# Reading a nanobody interface, swap by swap

The starting design is a 126-residue nanobody set against the UPF0235 protein KGA66_21105 from Actinomycetes. Its CDR1 and CDR2 loops lie mainly across the target's strands, while CDR3 reaches toward a neighbouring helix.

Target: MTPPRPHGLPSGHHEQRREDRSSPDMRVAIRVKPGASRTKVGGSYGAGAALIVAVSERAVDGKATEAALKALADAIGVARRKVRLVSGVNSRDKLVEILDPPSGLAHRLETLRAG

Starting design: QVQLVESGGGLVQPGGSLRLSCVASGFTFSSGRYMEMGWFRQAPGKEREGLSRIALGKFNYTSYSDSVKGRFTISRDNAKNTVYLQMNSLKPEDTAVYYCARATPLIITWGSYDYWGQGTQVTVSS

The predicted pose of the binder on its target:
């Protein structure tokens, strides 16, 4: 029998809840820089310290956005489908959700942000 | 020095409404660093449950748990440094202590909430 998986809940429980989120979601703020000479994920932007995602694609028909989400996924080693835009469709300042993040991802993102 | 103070709890009949407030001090909602506020609740003998989240700053993001979606609405007033939870169509199973909380890491999960209010009791009983 597989024991219940604890995840961010108070200790002492041995069974999953009705809405089981076995893996936490994670949100990260990014700043997209379209039209760059090369793709690069790293560094921080502004007072909000958003992670910079530079892409060569221009900001046309969502191409820079898609390229940025792909570049982020590659940089953190997750499948593209696990990287979801949740705010900032028409903005270079974007909020991205990462589904089922692997352990250590928060540290990896902090390392990328530091440059 | 960060403080969160909830208010607006009380006794209400099933089907009624309450509006909870969470007044923040020690920071401002419009600061440049990305932050989220959340509402949680804990009923006796149950685990603390996340209900709703709201992004601060420049982002327009809210989310709701399935248990409250459609009945509860999170909002904020930056001038008052206050987050609200409008609770409609209340049920006896909504009886709990309600907490607001702030997540300040650049990377937000349910485990990222490290500043908590004292809680306010909501009791739904006929």
């Amino acid at each position: 029998m597989t024991p219940p998986r604890p995840h961010g809940l108070p200790s002492g429980h041995h069974e999953q809840r009705r809405e089981d989120r076995s893996s936490p979601d994670m949100r990260v703020a990014i700043r997209v820089k379209p039209g760059a000479s090369r793709t690069k994920v790293g560094g921080s932007y502004g007072a909000g310290a958003a992670l910079i995602v530079a892409v060569s694609e221009r900001a046309v028909d969502g191409k820079a956005t898609e390229a940025a989400l792909k570049a982020l996924a590659d940089a953190i080693g997750v499948a593209r489908r696990k990287v979801r835009l949740v705010s900032g469709v028409n903005s270079r300042d974007k909020l991205v959700e990462i589904l089922d993040p692997p352990s250590g991802l928060a540290h990896r993102l902090e390392t990328l942000r530091a440059g | 020095q960060v403080q969160l103070v909830e208010s607006g709890g009380g006794l209400v009949q099933p089907g009624g409404s309450l509006r909870l407030s969470c007044v923040a001090s020690g920071f401002t909602f419009s600061s440049g660093r990305y932050m989220e506020m959340g509402w949680f609740r804990q009923a006796p003998g149950k685990e603390r449950e996340g209900l709703s989240r709201i992004a601060l700053g420049k982002f327009n993001y809210t989310s709701y748990s399935d248990s409250v979606k459609g009945r509860f609405t999170i909002s904020r007033d930056n001038a008052k440094n206050t987050v609200y939870l409008q609770m409609n169509s209340l049920k006896p199973e909504d009886t709990a202590v309600y907490y607001c909380a702030r997540a300040t890491p650049l990377i937000i999960t349910w485990g990222s909430y490290d500043y908590w209010g004292q809680g306010t009791q909501v009791t739904v009983s006929s």

All structures and binding changes here come from a computer's assessment of predicted interfaces, not from measurement. Numbering is sequential along each chain, without an antibody scheme. Each mutant is built on the running best and compared with it, and residues belong to the binder unless marked as the target's.

## Glu36 to Gln and Ile108 to Val

Q: Glu36 in CDR1 forms a salt bridge with target Arg27, and Ile108 in CDR3 grazes target residues 25 to 27. With these swaps, is predicted binding up, down or flat?

A: Down, sharply, and the mutant cannot be placed reliably on the target. Neutralising the salt bridge is a plausible cause, though Val108 may contribute.

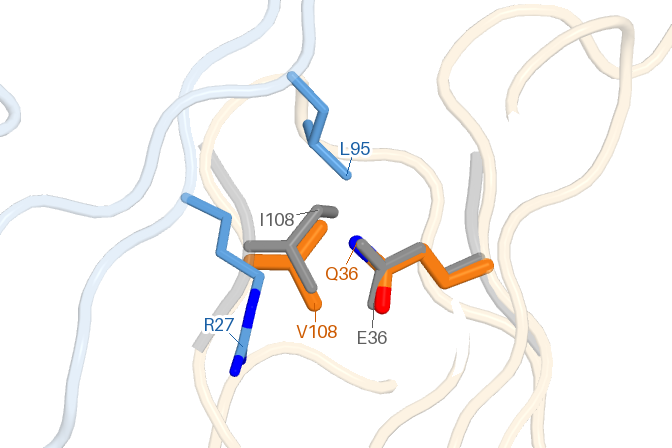
Glu36 to Gln and Ile108 to Val near target Arg27 and Leu95, with old side chains gray, new ones orange and target residues blue. Here and below, any dashes link polar atoms that lie close in one sampled model; the text follows the consensus of the predictions, so the two can differ.

## Tyr34 to Arg and Thr109 to Val

Q: Tyr34 in CDR1 rests on target Ala29 and Leu95, and Thr109 in CDR3 on target Pro24 and Met26. Are these swaps likely to reinforce the interaction?

A: No, they are predicted to undermine it severely, and no dependable arrangement emerges. A charged arginine probably suits that nonpolar patch poorly, but its effect is not isolated.

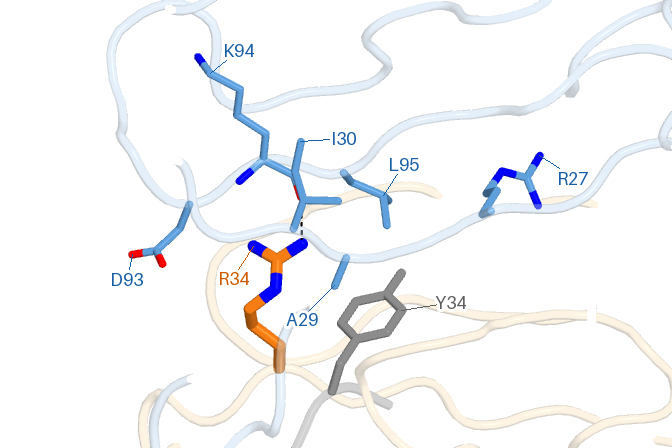
Tyr34 to Arg beside target Arg27, Ala29 and Leu95.

## Leu106 to Tyr and Thr109 to Arg

Q: In CDR3, Leu106 leans on target Arg113, and Thr109 on target Pro24 and Met26. Does this mutant show enhanced predicted affinity over the running best?

A: No, comparable, so the starting design stays. The binder shifts, and Tyr106 spreads over the target helix and hydrogen-bonds to its Arg113, while Arg109 only brushes target Asp25. Gains and losses may cancel.

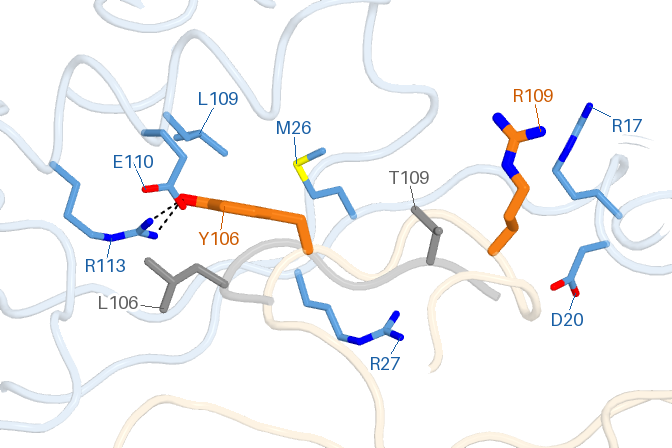
Leu106 to Tyr and Thr109 to Arg near target Met26 and Arg113, with the old binder overlaid on the new pose.

## Arg33 to Ser and Pro105 to Gly

Q: Arg33 in CDR1 sits near the like-charged target Arg113, while Pro105 in CDR3 has no lasting contact. Is this mutant's modelled binding stronger or weaker?

A: Stronger, and it becomes the running best. Ser33 skims target Ala47 and Gly48. The binder resettles, adding hydrogen bonds from Tyr61 to target Glu97 and between the backbones of Leu106 and target Ala29. Less charge repulsion, a more flexible CDR3, or both could be responsible.

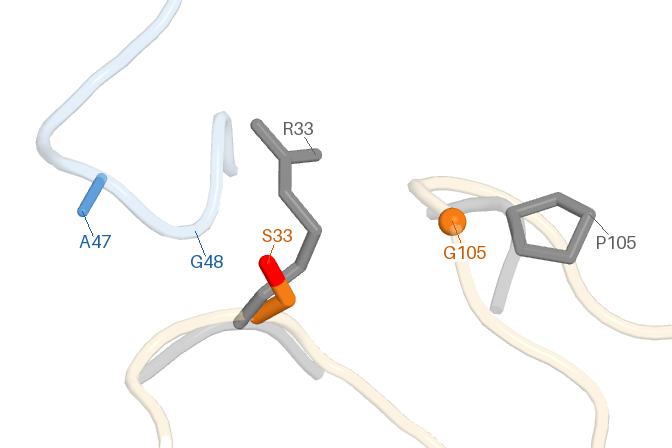
Arg33 to Ser and Pro105 to Gly with target Ala47 and Gly48, the old binder overlaid on the new pose.

## Arg53 to Gln and Asp114 to Asn

Q: Arg53 in CDR2 forms a salt bridge with target Asp25 but presses against the positive target Arg27. Asp114 in CDR3 hydrogen-bonds to target His14 and Glu15. Do these swaps reduce predicted binding?

A: No, they increase it, and both are carried forward. In an adjusted pose, Gln53 hydrogen-bonds to target Arg27, and Asn114 just reaches target Arg5. Turning a repulsion into a hydrogen bond may outweigh the lost bridge, although neither swap is tested alone.

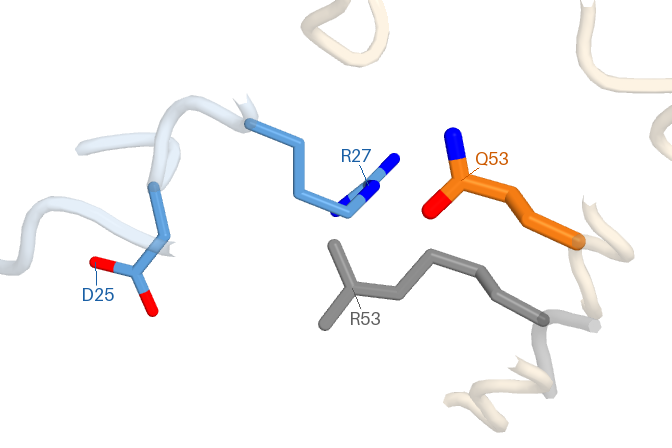
Arg53 to Gln beside target Asp25 and Arg27.

## Trp110 to Tyr and Tyr113 to Glu

Q: In CDR3, Trp110 lies against target Pro10, while Tyr113 has no regular partner on the target. What would you expect these swaps to do to binding?

A: They are predicted to weaken it greatly. Tyr110 hardly meets the target, and Glu113 makes no stable contact. The binder moves, breaking the hydrogen bonds from Gln53 to target Arg27 and from Leu106 to target Ala29. Either original ring may help shape CDR3.

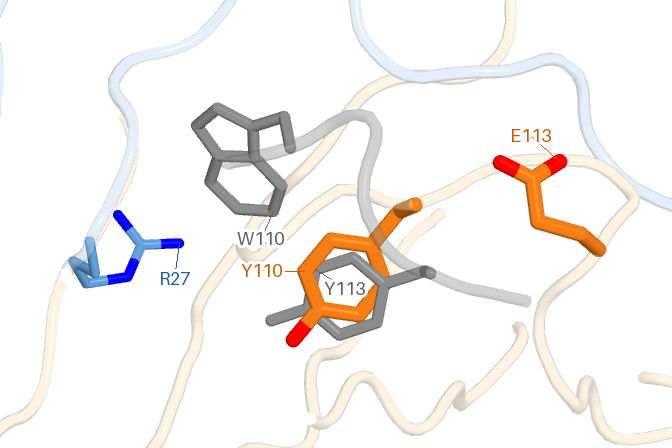
Trp110 to Tyr and Tyr113 to Glu with target Arg27, the old binder overlaid on the new pose.

## Asn60 to Thr

Q: Asn60 in CDR2 makes a backbone hydrogen bond to target Ser87. Does threonine send computed binding up or down, or leave it flat?

A: Flat, so Asn60 stays. Threonine makes the same bond, which presumably depends little on the side chain.

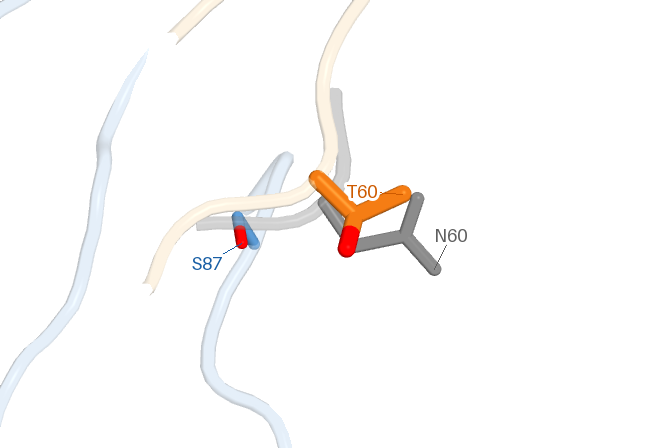
Asn60 to Thr beside target Ser87.

## Tyr113 to Leu and Asn114 to Gln

Q: At the end of CDR3, Tyr113 has no persistent target contact and Asn114 grazes target Arg5. Is this pair of swaps likely to reinforce the interaction?

A: No, it is predicted to be badly undermined. The pose changes, and neither new residue engages the target. Contacts do not explain the loss, but both mutants lacking Tyr113 fare very poorly, suggesting that it supports the loop.

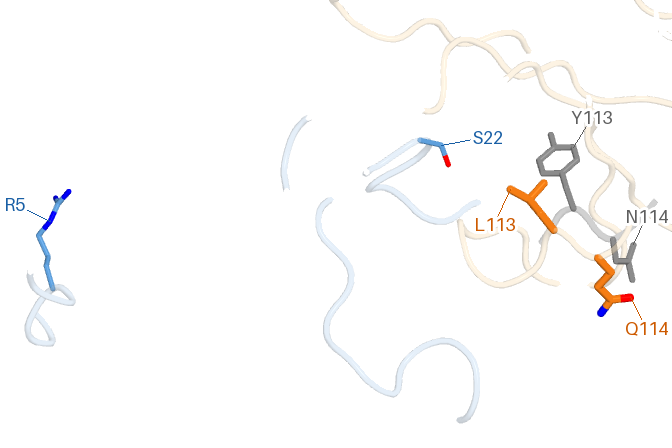
Tyr113 to Leu and Asn114 to Gln with target Arg5 and Ser22.

## Tyr61 to Phe and Leu106 to Ser

Q: Tyr61 in CDR2 covers target Val86 and Leu95 and hydrogen-bonds to target Arg27. Leu106 nestles between the target's strands and helix. Do these swaps enhance predicted affinity?

A: No, it is comparable, and neither is kept. As the binder shifts, Phe61 retains the packing without the hydrogen bond. Ser106 keeps the backbone link to target Ala29 and adds hydrogen bonds to target Ala49 and Arg113, perhaps offsetting the lost nonpolar contact.

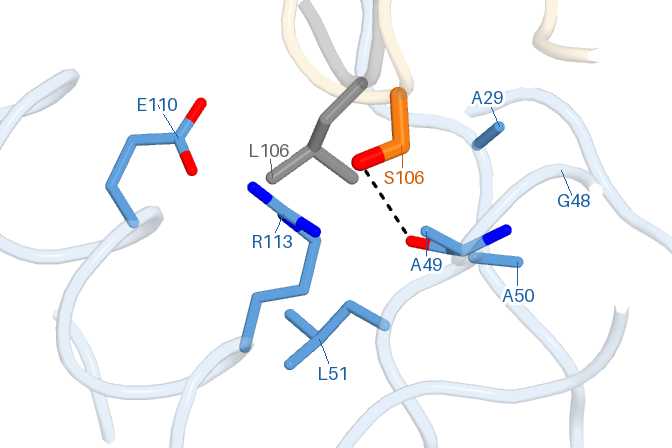
Leu106 to Ser among target Ala29, Ala49 and Arg113.

## Ile108 to Asp and Thr109 to Tyr

Q: In CDR3, Ile108 now pairs backbone to backbone with target Arg27, and Thr109 touches target Met26. Is this mutant's predicted binding stronger or weaker?

A: Weaker. Tyr109 reaches target Leu9 and Pro24, but the pairing with target Arg27 passes from position 108 to Ile107, and Leu106 loses its bond to target Ala29. Either swap may have pulled the loop out of register with the strand.

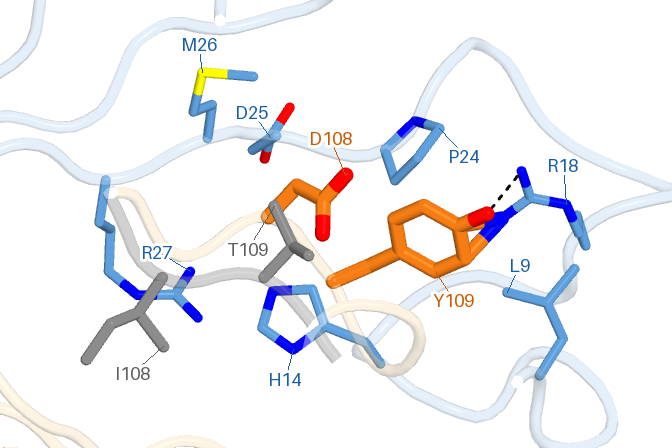
Ile108 to Asp and Thr109 to Tyr near target Leu9, Pro24, Met26 and Arg27.

## Ala55 to Phe

Q: Ala55 in CDR2 only just reaches target Leu95. Does phenylalanine reduce modelled binding?

A: No, it holds in the prediction, and the running best is unchanged. Phe55 settles on target Leu95, but the binder shifts, Tyr34 loses that same residue, and Gln53 loses its hydrogen bond. The ring seems to trade old contacts for new ones.

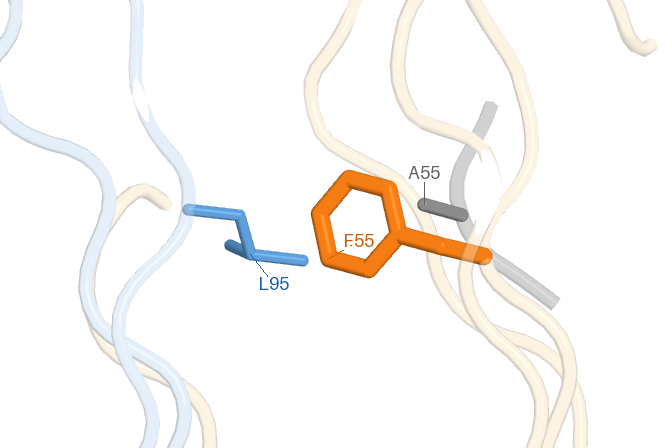
Ala55 to Phe beside target Leu95.

## Trp110 to Leu

Q: Trp110 in CDR3 rests on target Pro10. What, if anything, should leucine do to binding strength?

A: Weaken it, according to the prediction. Leu110 meets target Pro6, Gly8, Leu9 and Pro24, yet Leu106 loses touch with Leu109 and Glu110 of the target helix. The large ring may help position CDR3 in a way that leucine cannot.

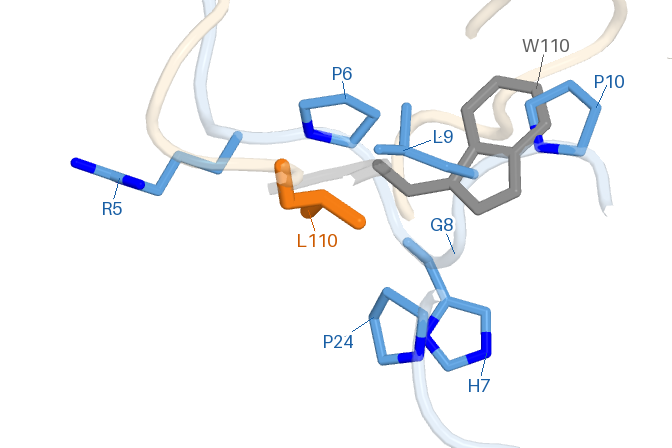
Trp110 to Leu among target Pro6, Leu9, Pro10 and Pro24.

## Lys58 to His and Ile108 to Pro

Q: Lys58 in CDR2 forms a salt bridge with target Asp93, and the Ile108 backbone bonds to target Arg27. Is predicted binding up, down or flat in this mutant?

A: Far down. His58 loses the bridge, Pro108 touches target Met26 without the backbone bond, and the displaced loop also lets go of target Ala29. Histidine is mostly neutral and proline has no backbone NH to donate, so either could be costly.

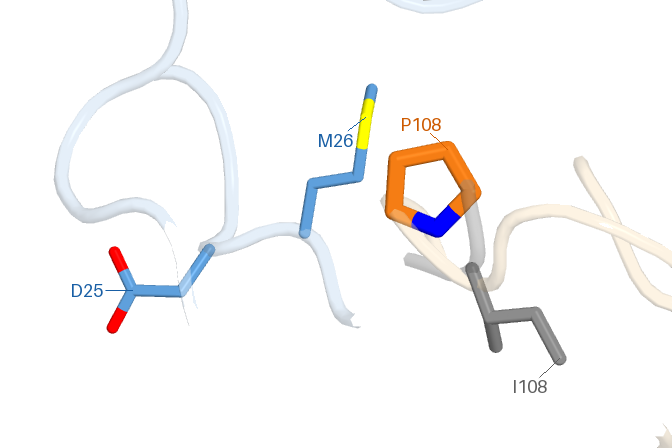
Ile108 to Pro near target Asp25 and Met26, with the old binder overlaid on the new pose.

## Gly32 to Thr and Asn60 to Tyr

Q: Gly32 in CDR1 brushes target Gly48, and Asn60 has its backbone bond to target Ser87. Are these larger residues likely to reinforce the interaction?

A: No, they are expected to leave it as is, and neither is kept. The pose moves, but Tyr60 preserves the bond and Thr32 finds no steady partner. Neither side chain appears to matter much.

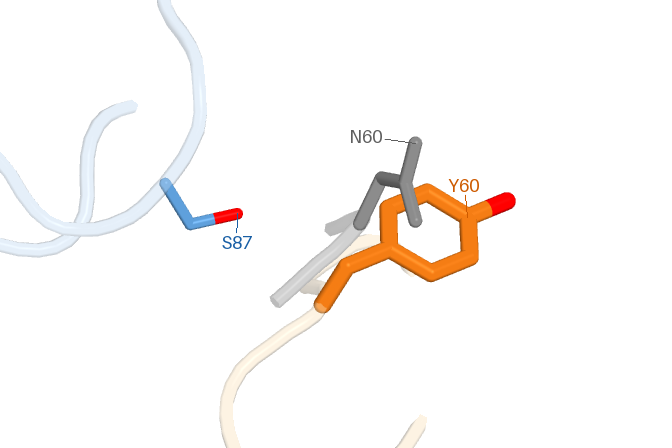
Asn60 to Tyr beside target Ser87.

## Leu106 to Ala

Q: Leu106 in CDR3 contacts target Val28, Ala50, Leu51, Leu109, Glu110 and Arg113, and its backbone bonds to target Ala29. Does alanine enhance predicted affinity over the running best?

A: Yes, and this mutant becomes the running best. Ala106 keeps just the backbone bond and the contact with target Arg113. As the binder shifts, Tyr61 gains packing against target Glu97, and Trp110 against target Arg5. The interface may seat better overall, but the contacts do not fully explain the gain.

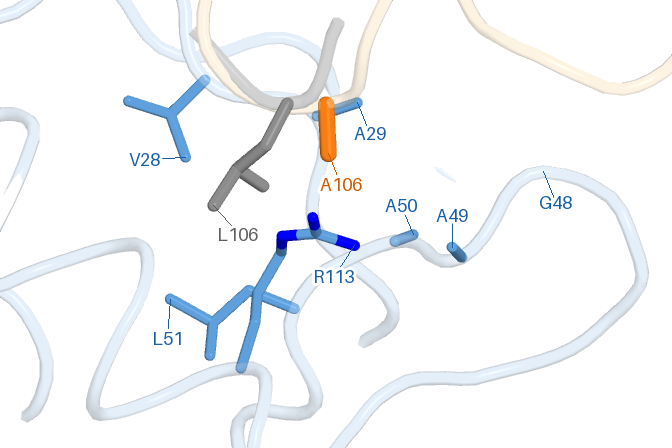
Leu106 to Ala among target Val28, Ala29, Ala50 and Arg113.

## Gly32 to Ala and Ala106 to Gln

Q: Gly32 skims target Gly48, while the binder's Ala106 holds target Ala29 and Arg113. Is computed binding stronger or weaker after these swaps?

A: Neither; it is about equal, so the running best stands. In a shifted pose, Ala32 has no stable contact, while Gln106 keeps the bond to target Ala29 and adds one to the backbone of target Gly48. Position 106 seems to accept varied side chains.

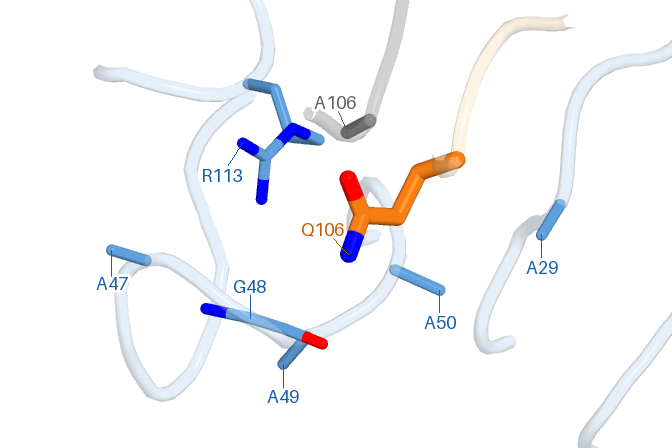
Ala106 to Gln among target Ala29, Gly48, Ala49 and Arg113.

## Ser33 to Leu

Q: Ser33 in CDR1 lightly touches target Ala47 and Gly48. Does leucine reduce predicted binding?

A: No, it holds, though Ser33 is retained. Leu33 lies against target Gly48, which has no side chain and probably offers little to grip.

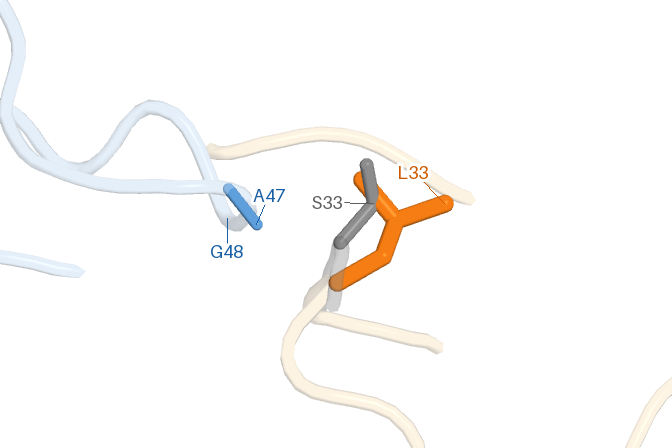
Ser33 to Leu beside target Ala47 and Gly48.

## Phe59 to Trp and Ile108 to Phe

Q: Phe59 in CDR2 sits on target Ser87, Asp93, Lys94 and Leu95, and Ile108 pairs with the backbone of target Arg27. What would you expect these swaps to do to binding?

A: The prediction is that they weaken it, and they are dropped. Both rings keep the old contacts, but the binder shifts, costing Asn60 its bond to target Ser87 and Tyr61 its bond to target Glu97. Extra bulk at either site may unseat CDR2.

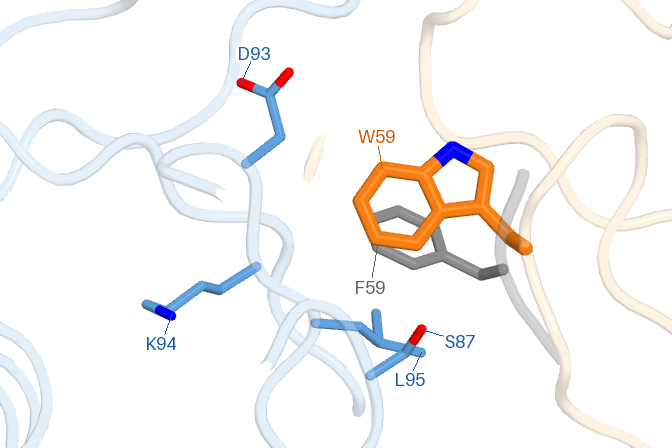
Phe59 to Trp against target Ser87, Asp93, Lys94 and Leu95.

## The final design

The best of the series carries Arg33 to Ser, Arg53 to Gln, Pro105 to Gly, Leu106 to Ala and Asp114 to Asn. It is predicted to bind far better than the start, and its interface is modelled with confidence.

Final design: QVQLVESGGGLVQPGGSLRLSCVASGFTFSSGSYMEMGWFRQAPGKEREGLSQIALGKFNYTSYSDSVKGRFTISRDNAKNTVYLQMNSLKPEDTAVYYCARATGAIITWGSYNYWGQGTQVTVSS

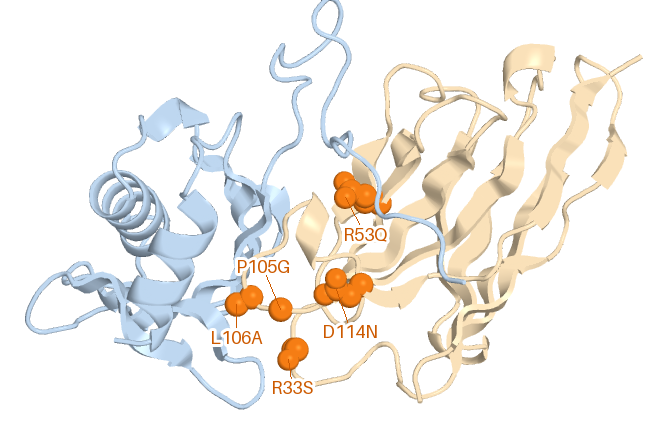
The final complex, with the target pale blue, the binder pale orange and side chains that differ from the start as orange spheres.

## What this target wants from a binder

The predictions favor aromatic side chains at binder positions 34, 59 and 61, gathered around target Leu95. They also favor complementary polar partners: Lys58 for target Asp93, and an acidic Glu36 with a neutral Gln53 for target Arg27. Arginine at 33 or 53, near the target's own arginines, looks unfavorable, though each is removed only alongside another swap.

In CDR3, the favored arrangement pairs the backbone at 106 and 108 with target Ala29 and Arg27, while the nonpolar Ile107 meets target Met26 and the helix. Alanine is enough at 106, and positions 32 and 60 tolerate the swaps tried. The predictions favor keeping Ile108, Trp110 and Tyr113, and avoiding swaps that break the salt bridges at 36 and 58 or disturb the backbone pairing, even when they add contacts elsewhere.